Engineer: The target is a DUF3783 domain-containing protein from Euryarchaeota.

Target sequence: MKKQKHIVIYGYNKEDVNKLIIFLENKLDVKLEIISASGKESFKIADILENSESTFFEEKEEKVVMFLDFLDEEIRYLLYNFSEINIPKPLFCVLTEHNIEWNFDKLIMDLKEERKHFEEKRKSESSC

Starting nanobody, numbered sequentially: QVQLVESGGGLVQPGGSLRLSCAASGRTETFLAMNWVRQPPGKGLEWVSGIDIVDDETIYADSVEGRFTIIRDNDKKMVYLQMTSLKTEDTAVYYCAKGHSVYSVGNLTYEGQGTQVTVSS

Predicted structure:
């Protein structure tokens, strides 16, 4: 029996969501359950997880993929091969005991700050 | 539940070496990035080093670059900080921490009690 895995997806249209699903299920031999955060930006992540029935997908400039129960090796595989999917690169994150209590829009802002800080540090090191 | 436990601190003379360990218990399959931060006496937290999940890319604060090395051992579920050429200004409580994204810095979550490093002649 294939292992079931769960992800929260935000900011992709349905066509791109389907491309991600197909890639992950085929390459990792898993069955995915997709939880959409579209339209739930002001809700706590805990509440989004409990009310995961939505099939609403709305395209936004910022994309988020949140892993709930993936192994590190599975996440590494996706990150390394992401360009093969031909969809915009999202902000990748994991569910934690801390962020589960955040509103989803706070998560987006936090992830944007993490990306910005990391990119600034990497540019500083590279400019030698 | 994930629990992070720091160890390996101690008293060392300037120029000495220490290796700090961060052990993870429980479900650690979701580490995207791991970091070391430190709190010098009477001061705020200072980011020291990070390692991401992809290709184990590492970054360091300018103050420790060339002297400290962050290492991840996924098989043992351990992260280390190898410290060499220690200076008195490296005296601090050291914590391992994880973030929410694949990037090594930003808003970090602290999970342990920390381990004291004291560099003194």
């Amino acid at each position: 029996m294939k292992k079931q895995k769960h992800i929260v997806i935000y900011g992709y249209n349905k066509e791109d969501v389907n491309k991600l699903i197909i890639f992950l299920e085929n390459k990792l031999d898993v069955k995915l359950e997709i939880i959409s955060a579209s339209g739930k930006e002001s809700f706590k992540i805990a509440d989004i997880l409990e009310n995961s029935e939505s099939t609403f997908f709305e395209e936004k400039e910022e994309k988020v993929v949140m892993f709930l129960d993936f192994l590190d090796e599975e996440i590494r595989y996706l990150l390394y091969n992401f360009s093969e999917i031909n969809i915009p690169k999202p902000l990748f994150c994991v569910l934690t005991e801390h962020n589960i209590e955040w509103n989803f829009d706070k998560l987006i802002m936090d992830l944007k700050e993490e990306r910005k800080h990391f990119e600034e540090k990497r540019k500083s090191e590279s400019s030698c | 539940q994930v629990q992070l436990v720091e160890s390996g601190g101690g008293l060392v003379q300037p120029g000495g070496s220490l290796r700090l360990s961060c052990a993870a218990s429980g479900r650690t399959e979701t580490f995207l990035a791991m970091n070391w931060v430190r709190q010098p006496p009477g001061k705020g937290l200072e980011w020291v080093s990070g390692i991401d999940i992809v290709d184990d890319e590492t970054i360091y604060a300018d103050s420790v670059e060339g002297r400290f090395t962050i290492i991840r051992d996924n098989d043992k579920k351990m992260v280390y900080l190898q410290m060499t050429s220690l200076k008195t200004e490296d005296t601090a409580v050291y914590y391992c921490a994880k973030g929410h994204s694949v990037y090594s810095v930003g808003n970090l979550t602290y999970e342990g009690q920390g381990t004291q490093v004291t560099v003194s002649s």

Analyst: Every structure and change in binding here is computed, not measured.

Engineer: The first design changes binder aspartate 55 to methionine and serine 101 to tryptophan. Better, worse or a tie?

Analyst: Far worse in predicted binding, so the start remains the incumbent. Binder Ser101 hydrogen-bonds to target Glu114, while Asp55 only grazes target Tyr80. The variant has no reliable placement. Tryptophan may be too bulky for serine's site, but neither substitution is tested alone.

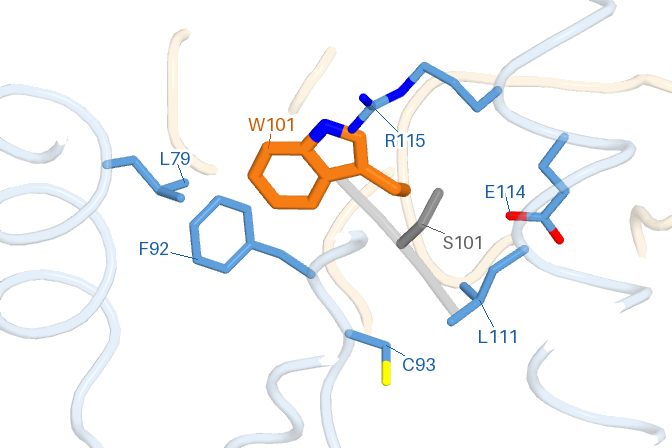
Serine 101 to tryptophan, old side chain gray and new orange, with target residues including Cys93, Leu111 and Glu114 in blue. The close-ups each come from a single predicted structure, whose polar contacts are dashed; only those that persist from model to model count as bonds in the text.

Engineer: Is it neutral to change phenylalanine 31 to histidine, leucine 32 to phenylalanine, aspartate 56 to glutamine and valine 105 to asparagine?

Analyst: No, it's predicted to be detrimental. In the incumbent, Leu32 rests against target Ile75, Cys93 and Val94, and Val105 against target His117 and Phe118. The new contacts are uncertain, though a rigid ring may fit poorly in leucine's place.

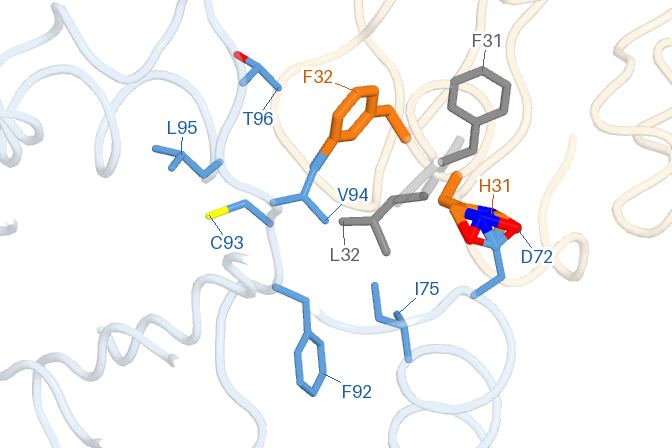
Leucine 32 to phenylalanine and phenylalanine 31 to histidine, near target Asp72, Ile75 and Val94.

Engineer: Should I worry about threonine 30 to valine with glycine 99 to glutamate?

Analyst: Yes, binding is predicted to worsen greatly, with no dependable pose. Binder Thr30 has a backbone hydrogen bond with target Asp72 and touches target Val94. Binder Gly99 has no steady contact, so a charged side chain there might act by distorting the loop.

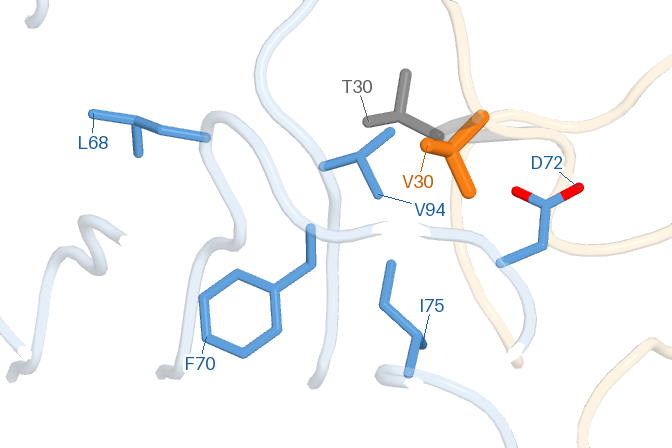
Threonine 30 to valine, near target Phe70, Asp72 and Val94.

Engineer: Do threonine 30 to serine, glutamate 57 to glutamine, valine 105 to tyrosine and threonine 109 to serine make a weaker binder?

Analyst: A stronger one, in fact, by prediction, and it becomes the incumbent. Binder Ser30 hydrogen-bonds to the backbone of target Phe70, replacing threonine's contacts. Gln57 turns a salt bridge with target Arg122 into a hydrogen bond. Tyr105 keeps target His117 but loses Phe118, and Ser109 hardly reaches target His98, where threonine packs. These contacts don't readily explain the gain.

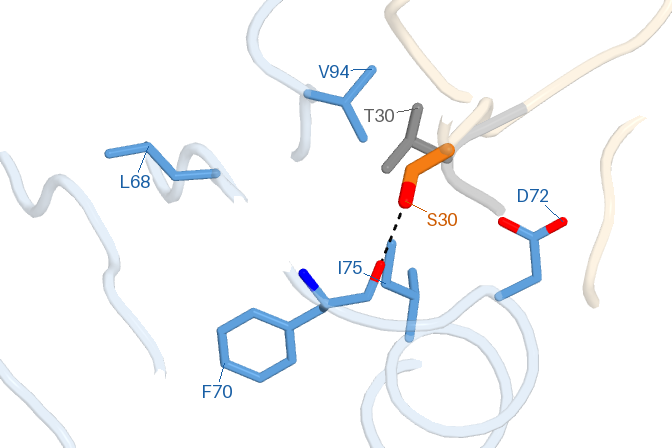
Threonine 30 to serine, near target Phe70, Asp72 and Val94.

Engineer: Tag isoleucine 53 to glutamate with isoleucine 59 to tyrosine: better, worse or tie.

Analyst: Worse, by a large predicted margin. Binder Ile53 lies against target Ile75 and has a backbone hydrogen bond with target Arg76, while Ile59 meets target Phe118 and Lys121. The variant cannot be placed reliably; added charge and bulk may spoil that packing.

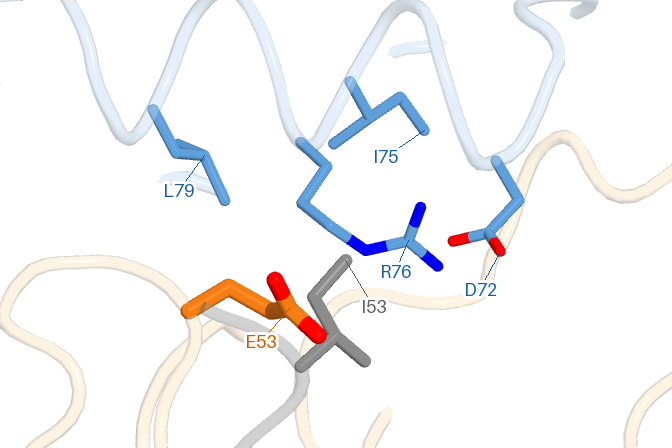
Isoleucine 53 to glutamate, near target Ile75, Arg76 and Leu79.

Engineer: Is valine 102 to leucine with tyrosine 105 to arginine neutral for binding?

Analyst: Yes, about neutral as modelled, so the incumbent stays. Binder Leu102 packs against target Leu79, which valine only brushes. Arg105 keeps tyrosine's contact with target His117 and adds a hydrogen bond to it. The extra contacts bring no evident benefit.

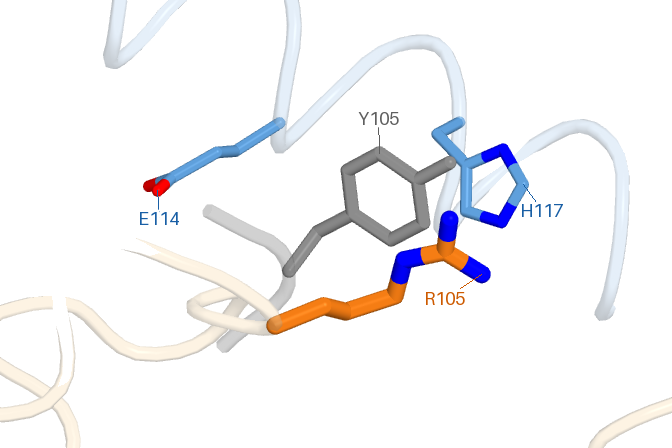
Tyrosine 105 to arginine, beside target Glu114 and His117.

Engineer: Should I worry that serine 30 to asparagine with glycine 106 to lysine wrecks binding?

Analyst: No, the pair is expected to enhance it, and both carry forward. Binder Gly106 merely skims target Glu114, whereas Lys106 forms a salt bridge with target Glu113. Asn30 gives up the bond to target Phe70 and makes little contact. Elsewhere, binder Trp47 gains packing with target His117, and binder Val54 a backbone hydrogen bond with target Tyr80. The charge pairing plausibly helps, but it isn't isolated.

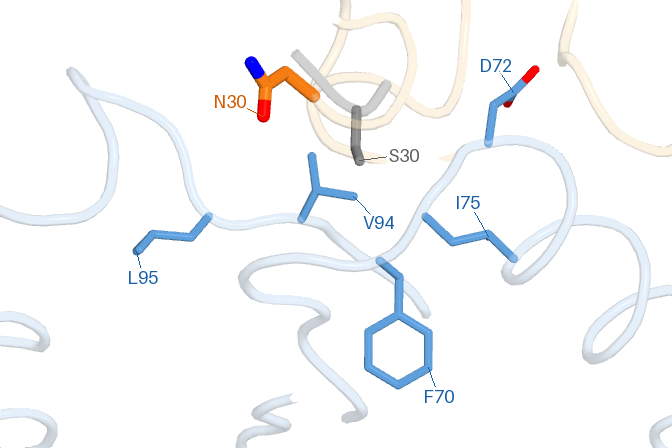
Serine 30 to asparagine, near target Phe70, Val94 and Leu95.

Engineer: I wonder whether tyrosine 103 to leucine with asparagine 107 to leucine weakens the binder.

Analyst: Yes, it's predicted to be much weaker, and its pose is unresolved. Binder Tyr103 lies across target Glu114, Arg115 and Phe118, while Asn107 touches target Trp102 and hydrogen-bonds to target Asp110. Leucine offers neither a flat ring nor a polar amide, and either loss could matter.

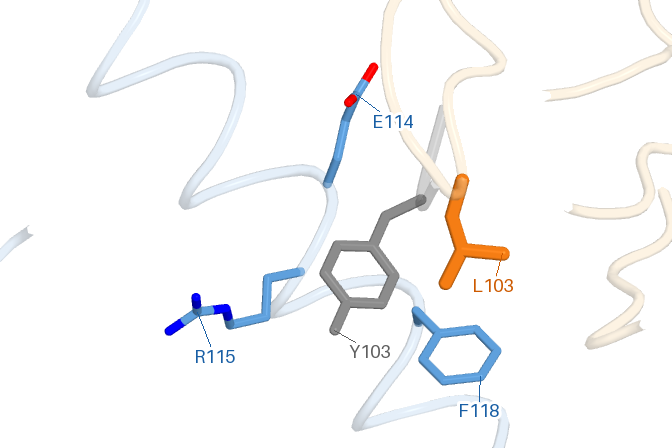
Tyrosine 103 to leucine, beside target Glu114, Arg115 and Phe118.

Engineer: Better, worse or tie for threonine 58 to glutamate, serine 101 to valine, tyrosine 105 to lysine and serine 109 to tyrosine?

Analyst: Far worse, as computed, without a trustworthy placement. The incumbent's Thr58 has a backbone hydrogen bond with target Arg122, and its Ser101 and Tyr105 both meet target Glu114. Valine lacks serine's hydrogen-bonding hydroxyl, one possible cause among several.

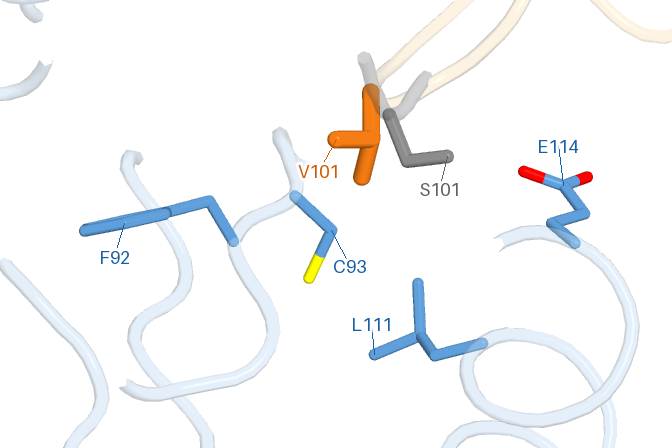
Serine 101 to valine, near target Cys93, Leu111 and Glu114.

Engineer: Is asparagine 30 to proline with tyrosine 103 to methionine a neutral change?

Analyst: No, it's predicted to be highly detrimental. Binder Pro30 packs against target Val94, which asparagine scarcely reaches. Met103 keeps target Phe118 but loses Glu114 and Arg115. That suggests a ring covers this stretch of helix better, although proline could also strain its own loop.

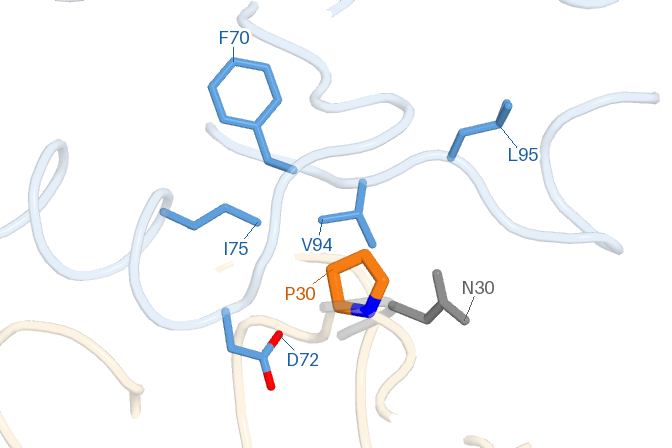
Asparagine 30 to proline, near target Asp72, Val94 and Leu95.

Engineer: Is there cause for concern with arginine 27 to tryptophan, aspartate 55 to methionine, histidine 100 to leucine and tyrosine 105 to asparagine?

Analyst: Yes, predicted binding falls sharply, and the new contacts are unclear. Binder His100 pairs its backbone with that of target Val94, leans on target Trp102 and hydrogen-bonds to target Asn99, Asp110 and Glu114. Leucine's side chain cannot join such a polar network, which may contribute.

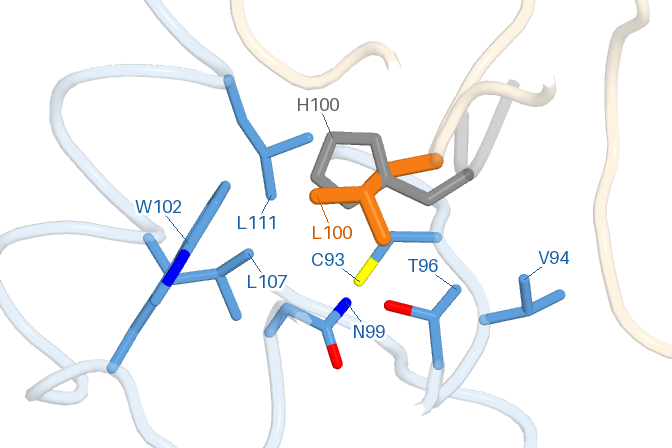
Histidine 100 to leucine, near target Val94, Asn99 and Trp102.

Engineer: Would glutamate 29 to phenylalanine, serine 101 to threonine, tyrosine 105 to proline and lysine 106 to proline give a weaker binder?

Analyst: Yes, a far weaker one by prediction, with no settled pose. Replacing binder Lys106 removes the charge that pairs with target Glu113. Consecutive prolines may also reshape the loop that holds Tyr105 against target Glu114 and His117.

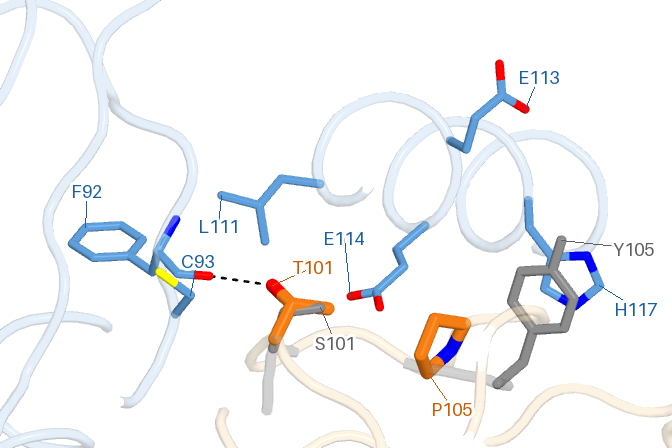
Serine 101 to threonine and tyrosine 105 to proline, near target Cys93, Glu114 and His117.

Engineer: Tag tyrosine 103 to histidine with serine 109 to threonine: better, worse or tie.

Analyst: Better in the predictions, making it the incumbent. Binder His103 retains tyrosine's contacts with target Glu114, Arg115 and Phe118, and Thr109 restores packing against target His98. Binder Ser101 also gains contact with target Cys93. The smaller ring, the added methyl group or both may be responsible.

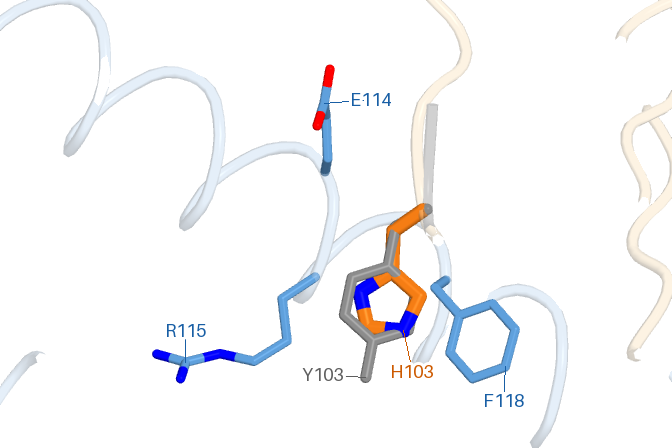
Tyrosine 103 to histidine, beside target Glu114, Arg115 and Phe118.

Engineer: Are isoleucine 59 to tyrosine, histidine 100 to tyrosine, serine 101 to threonine and histidine 103 to arginine neutral together?

Analyst: No, they're strongly detrimental as modelled. Binder Tyr100 adds packing against target Cys93, Leu107 and Leu111 but loses hydrogen bonds to target Asn99 and Glu114. Thr101 keeps its bond to target Glu114. Binder Tyr59 and Arg103 each pack against only target Phe118, and Arg103 sits near the likewise positive target Arg122. Lost contacts and repulsion may outweigh the new packing.

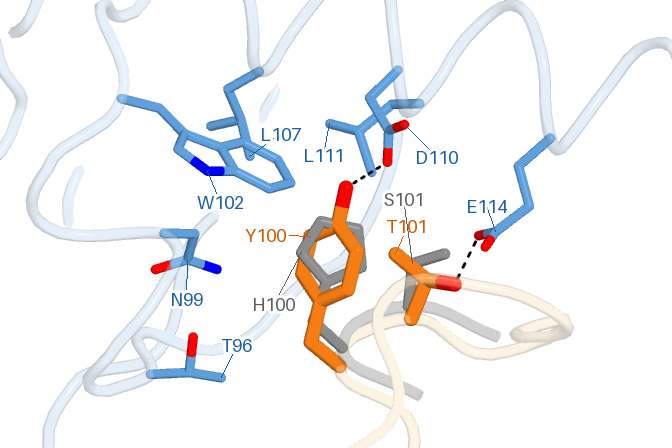
Histidine 100 to tyrosine and serine 101 to threonine, near target Asn99, Trp102, Asp110 and Glu114.

Engineer: Should I worry about leucine 32 to asparagine with isoleucine 53 to valine?

Analyst: Yes, binding is expected to suffer badly. Binder Leu32 nestles among target Ile75, Phe92, Cys93 and Val94, and Ile53 has its backbone bond with target Arg76. No reliable pose emerges, but polar asparagine probably suits that hydrophobic patch poorly.

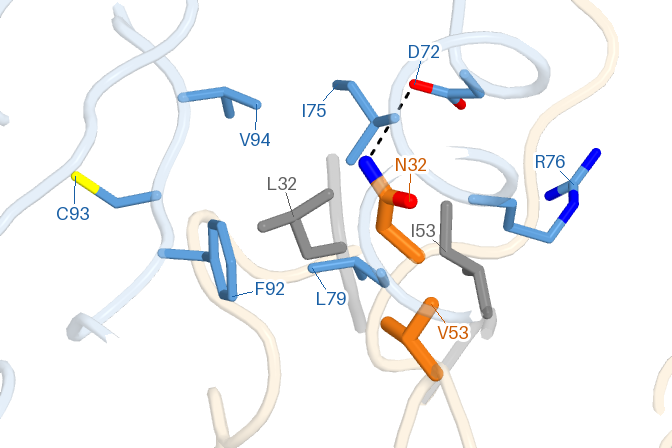
Leucine 32 to asparagine and isoleucine 53 to valine, near target Ile75, Arg76, Phe92 and Val94.

Engineer: Which design is best overall?

Analyst: The incumbent, predicted to bind far better than the start, with moderate confidence in its interface. It carries threonine 30 to asparagine, glutamate 57 to glutamine, tyrosine 103 to histidine, valine 105 to tyrosine and glycine 106 to lysine.

Its sequence: QVQLVESGGGLVQPGGSLRLSCAASGRTENFLAMNWVRQPPGKGLEWVSGIDIVDDQTIYADSVEGRFTIIRDNDKKMVYLQMTSLKTEDTAVYYCAKGHSVHSYKNLTYEGQGTQVTVSS

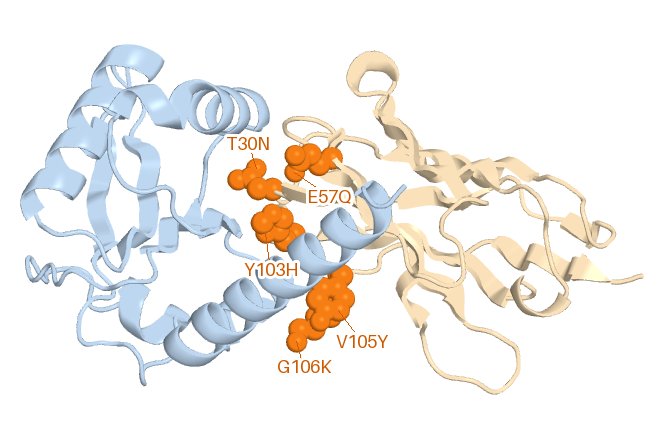
The final complex, target pale blue and binder pale orange, with side chains that differ from the start as orange spheres.

Engineer: What does this target want from a binder?

Analyst: The substitutions come in groups, so individual preferences are inferred. The predictions favor aliphatic side chains at binder position 32, against target Ile75 and the Phe92 to Val94 strand, and at binder 59, against target Phe118.

In the binder's long loop, they favor histidine at 100 for hydrogen bonds with target Asn99, Asp110 and Glu114, supported by a small hydroxyl at 101 and an amide at 107. They also favor a ring at 103 against target Arg115 and Phe118, lysine at 106 opposite target Glu113, and threonine at 109 against target His98. Binder position 105 appears to accept tyrosine or arginine beside target His117.

The designs that fare poorly suggest avoiding polarity or extra bulk at binder 32, charge at 53, larger side chains at 101, loss of the ring at 103, and paired prolines at 105 and 106.